The target is the Derepression protein from Salmonella enterica.

Target sequence: MRKNKRCPVQKLTPELQKRLNRSSTVSFFLADTIREGDTGNIAPLLWVPCILSYIHDDLSDIKEELKQRGLLYKER

Starting binder, 75 residues: DDLEDQADRFLDNLDELEEAIEELLDEAADMLENGDFANDPRLRRNYRRVRRLYFRIKVYSDELSDIFRDLFRRR

Computed backbone of the complex, before any changes:
Amino acid sequence: MRKNKRCPVQKLTPELQKRLNRSSTVSFFLADTIREGDTGNIAPLLWVPCILSYIHDDLSDIKEELKQRGLLYKER
Amino acid sequence: DDLEDQADRFLDNLDELEEAIEELLDEAADMLENGDFANDPRLRRNYRRVRRLYFRIKVYSDELSDIFRDLFRRR
């Protein structure tokens, strides 16, 4: 009973910042790497799917965290 | 430190990634259709995987943009 209630939005911020910063950095380097390849070189198709799958999953996690903590106003 | 600034940078970097992937997919589609690698099932499979992930990432990017707009501007 003496633990302070924590605003759900505020609890999201530190962990969300880590995910946003990491995903942002990976997206930047991936875009740069794809574009630095020779024109017409489609070899990135062999390795890009793995990195994109990581980014996709991270975006899904970010969206779910935001919906559960930031947008829903769930007050019980 | 500002979550709104980090979100804007994140969305900008996603947009750059989507553009780079679109360019990659356009080049790959041309090569897969024009025969240089049309008989390479691993490249064709990975092309489909990248294309599917690309469209899903675009949808997430749009949804996250709307969510962040509501979260930070709140009306």

Every structure and every effect on binding described here was computed, and none was measured.

In the first step, I21V+R42W+E63M reduced predicted binding. In the binder's first helix, Val21 still touched target Leu52. In its second, Trp42 settled against target Leu46, while the uncharged Met63 gave up a salt bridge to target Lys63. That lost pairing may have mattered, but no mutation was tested alone, and the starting design was kept.

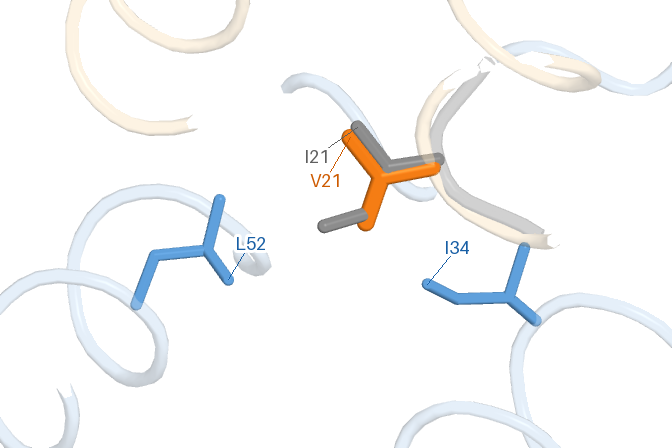
I21V beside target Ile34 and Leu52, with the old side chain gray, the new one orange and target residues blue. Throughout, dashed lines are the polar contacts of just the one model drawn; the text counts only contacts that most of the models share.

Introduced into the starting binder, M31I+R42I+R74I was a neutral change for predicted binding. Binder Ile31 kept methionine's contact with target Ile42 and added Gly40. Binder position 42 still only grazed the target, and position 74 had no lasting contact, so the extra hydrophobic surface probably had little to bury itself against.

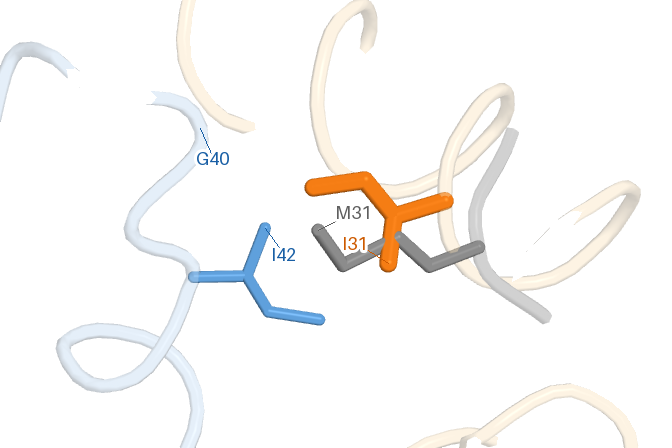
M31I with target Gly40 and Ile42.

F10L rendered the binder more potent at binding the target, by prediction. In the first helix, phenylalanine had touched target Leu20, Ser23, Ser24, Leu59 and Ile62. Leucine kept only the serines and Leu59, but binder Leu3 now reached target Leu20, and binder Leu53 reached target Pro49. Perhaps the smaller side chain let the helices seat more comfortably. This became the best design so far.

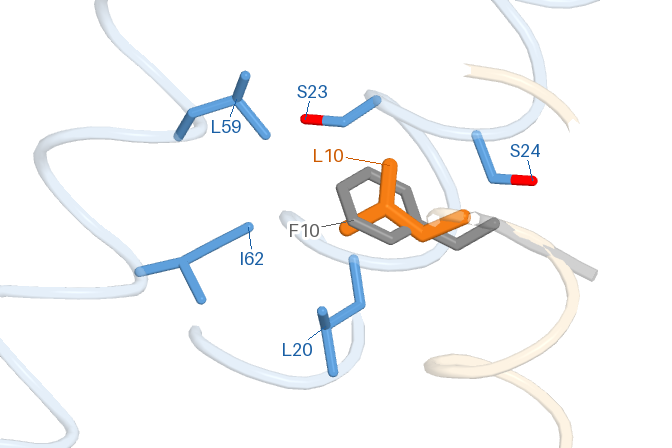
F10L among target Leu20, Ser23, Ser24, Leu59 and Ile62.

Next came D70E, and modelled binding was unaffected. Late in the binder's second helix, aspartate had no stable partner, and the longer glutamate merely brushed target Tyr73.

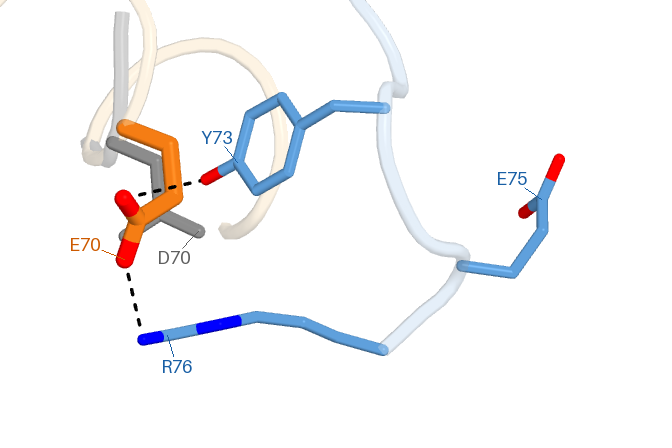
D70E with target Tyr73, Glu75 and Arg76.

D70R also left predicted binding as it was. Arginine found no lasting contact either, suggesting that charge here counted for little in this design. Asp70 stayed.

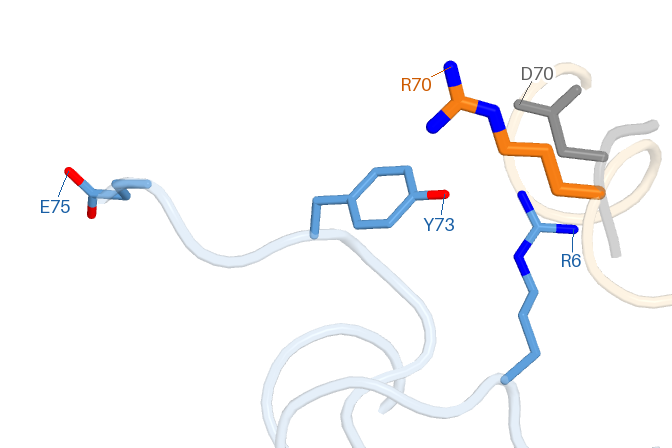
D70R with target Arg6, Tyr73 and Glu75.

A20G+Y60F+E63R was strongly unfavorable for predicted binding. Binder Ala20 had nestled against target Ala31, Ile34 and Arg35, whereas glycine, which also tends to destabilize helices, hardly reached them. Binder Phe60 lacked the hydroxyl that had hydrogen-bonded to target Ser60. Binder Arg63 replaced a salt bridge with a positive charge beside the positive target Lys63. Any of these could have contributed.

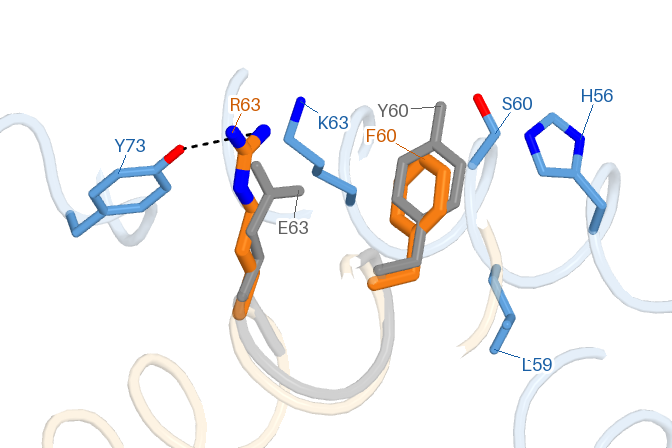
Y60F+E63R near target His56, Leu59, Ser60 and Lys63.

In the best design so far, Y60E did not appreciably alter predicted binding. Glutamate kept tyrosine's contacts with target His56, Leu59, Ser60 and Lys63, and exchanged the hydrogen bond to Ser60 for a salt bridge to Lys63. The ring was therefore apparently dispensable, though Tyr60 was retained.

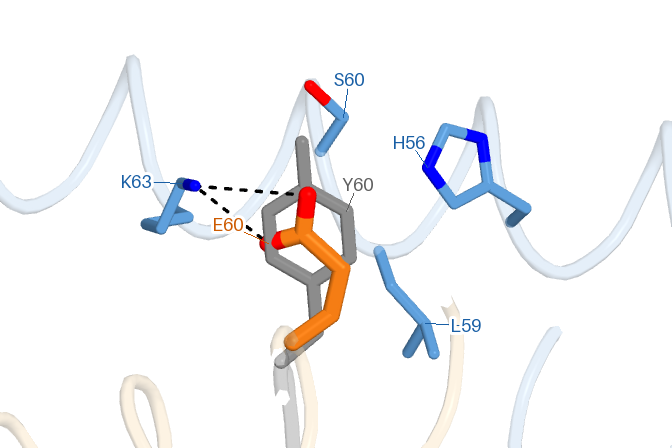
Y60E with target His56, Leu59, Ser60 and Lys63.

Q6K+E63D+F72D was computed to be a neutral change. Binder Lys6 spread beyond glutamine's contact with target Leu20 to Leu12, Gln17 and Asn21, hydrogen-bonding to the last. At the binder's other end, Asp72 lost phenylalanine's contact with target Val9, while Asp63 preserved the salt bridge to target Lys63. Gains and losses may have cancelled.

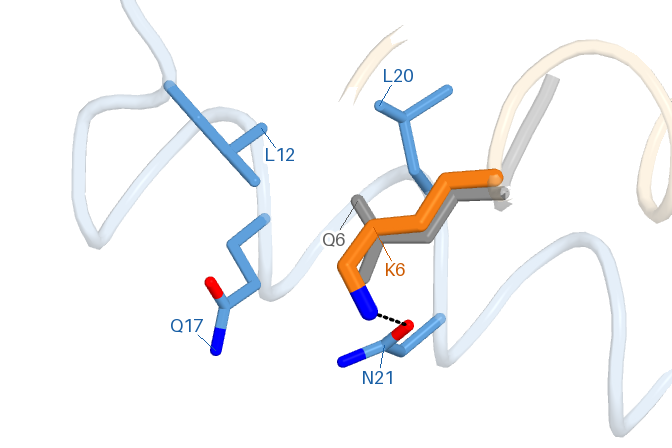
Q6K with target Leu12, Gln17, Leu20 and Asn21.

N13D+L14M+E63Q was predicted to make the binder less potent. Binder Asp13 still hydrogen-bonded to target Ser24, but lost asparagine's bond to that residue's backbone and its contact with Phe28. Binder Met14 touched target Leu59 as leucine had. Binder Gln63 offered target Lys63 a hydrogen bond in place of a salt bridge, so once again a setback accompanied the loss of that acid.

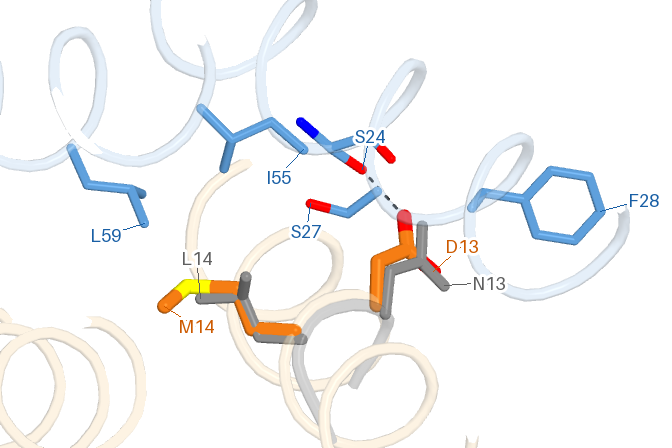
N13D+L14M near target Ser24, Ser27, Phe28 and Leu59.

The next step examined E19D, and computed binding was essentially unaffected. The shorter acid in the binder's first helix lost its salt bridge to target Arg35. Binder Glu16 and Glu23 also paired with that arginine, which may explain why one partner could be spared.

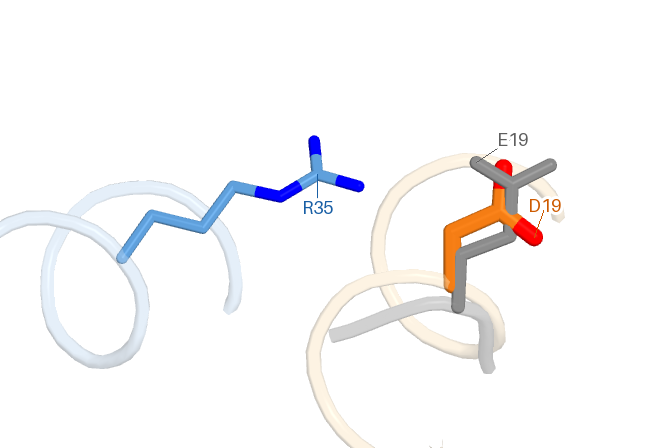
E19D with target Arg35.

L14Y+L17W+F68L greatly weakened predicted binding. Binder Leu14 had rested on target Leu59, binder Leu17 on target Ser27, Leu30 and Ala31, and binder Phe68 on target Leu66. The mutant could not be placed on the target with confidence, so its contacts are unknown. Two bulky rings may simply have overfilled spaces that suited leucine.

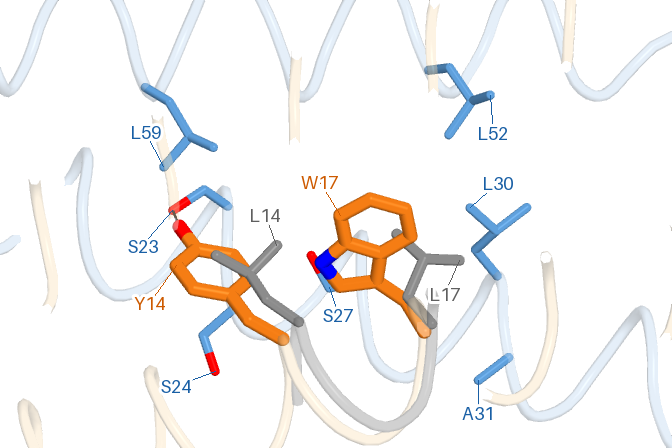
L14Y+L17W with target Ser27, Leu30, Ala31, Leu52 and Leu59.

L14F+A28S+I57V was very unfavorable for modelled binding. Binder Phe14 added target Ser27 and Ile55 to its contact with Leu59, but binder Leu10 lost hold of Leu59. In the second helix, the shorter Val57 kept target Leu52 and lost His56 and Leu59. Binder Ser28 put a polar group against target Ile42 and Leu45, where alanine had been. Disturbed hydrophobic packing is a plausible cause, though no single mutation can be blamed.

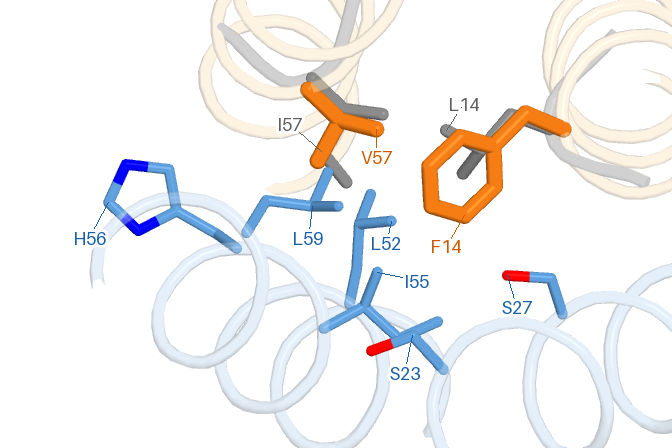
L14F+I57V near target Ser27, Leu52, Ile55, His56 and Leu59.

Y47F did not change predicted binding to any real extent. With or without its hydroxyl, this ring in the binder's second helix only skimmed target Leu45.

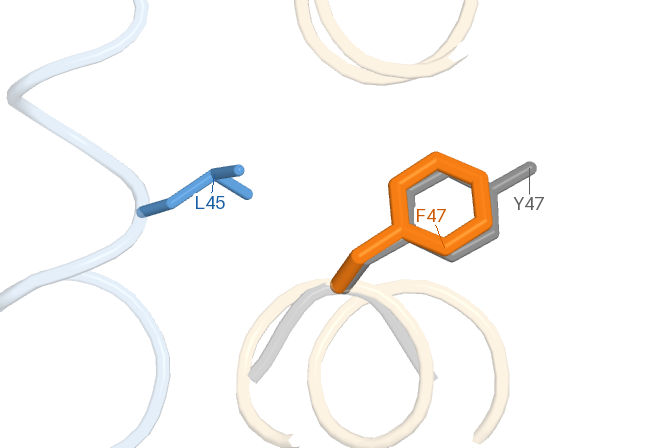
Y47F with target Leu45.

Introduced together, R9N+E16M+Y60W was a large setback for predicted binding. Binder position 9, previously marginal, gained a backbone hydrogen bond to target Ser24. Binder Met16 traded the salt bridge to target Arg35 for contact with Phe28. Binder Trp60 hydrogen-bonded to target His56 instead of Ser60, while binder Ile57 lost contact with His56. The larger ring may have crowded that spot, but the contacts do not fully explain so large a drop.

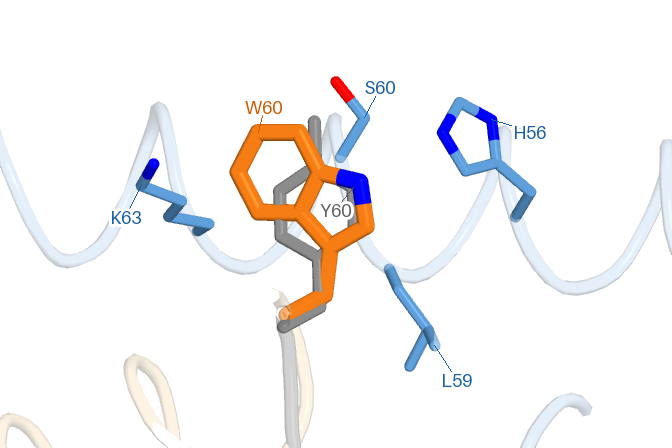
Y60W with target His56, Leu59, Ser60 and Lys63.

A20E+M31Q+Y60D made the binder more potent in the prediction. Binder Glu20 kept alanine's contacts and formed a salt bridge to target Arg35, as binder Glu19 and Glu23 lost theirs. Binder Gln31 still touched target Ile42 and added a hydrogen bond to the backbone of Gly40. Binder Asp60 hydrogen-bonded to target His56 and formed a salt bridge to Lys63. Each gained a polar partner, so the credit cannot be divided. All three were carried forward into the new best design so far.

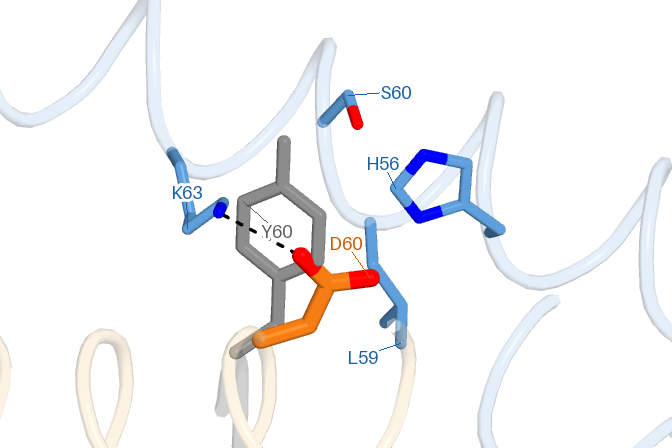
Y60D with target His56, Leu59, Ser60 and Lys63.

Then came N13A+E16A+E63D, which left computed binding about the same. Binder Ala13 lost the hydrogen bonds to target Ser24, and binder Ala16 the salt bridge to target Arg35, but both touched Phe28. The backbone of binder Leu10 now bonded to Ser24, and binder Asp63 kept the bridge to target Lys63. These contacts may have compensated, and the mutations were not adopted.

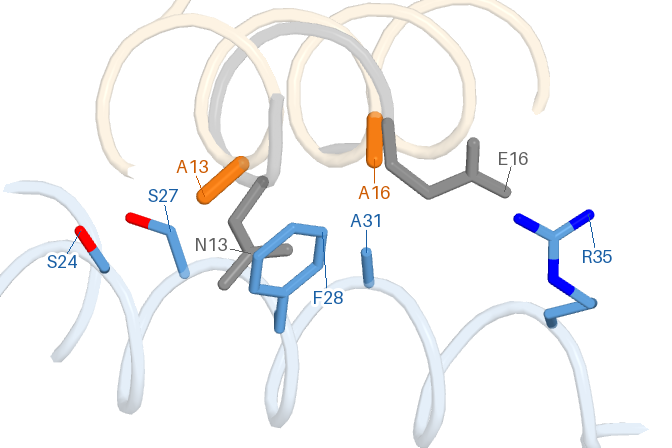
N13A+E16A near target Ser24, Phe28 and Arg35.

The best design overall carried F10L+A20E+M31Q+Y60D. Its predicted binding surpassed that of the starting design, and its interface was modelled with confidence.

Final sequence: DDLEDQADRLLDNLDELEEEIEELLDEAADQLENGDFANDPRLRRNYRRVRRLYFRIKVDSDELSDIFRDLFRRR

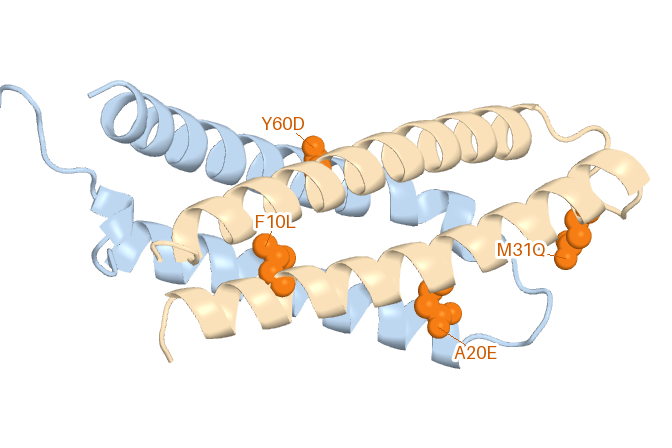
The final complex, with the target pale blue, the binder pale orange and side chains that differ from the start as orange spheres.

For this target, the predictions favored two helices presenting a hydrophobic face of mostly medium-sized aliphatic side chains. Binder Leu10, Leu14, Leu17, Ile21, Leu53 and Ile57 covered the surface around target Leu30, Leu52 and Leu59. Binder Leu24, Ala28, Leu43 and Val50 surrounded target Leu45. Within that face, only the preference for leucine over phenylalanine at position 10 was isolated.

Around the edge, the predictions favored acids facing positive charge, with binder Glu20 at target Arg35, and binder Asp60 and either acid at 63 facing target Lys63. Binder Gln31 supplied a hydrogen bond to the target's Gly40 loop. Binder positions 13, 16, 19, 47 and 70 tolerated at least some change.

The changes to avoid, on evidence from combined mutations only, were aromatic rings at binder positions 14 and 17, glycine at 20, serine at 28, valine at 57, phenylalanine or tryptophan at 60, and loss of the negative charge at 63.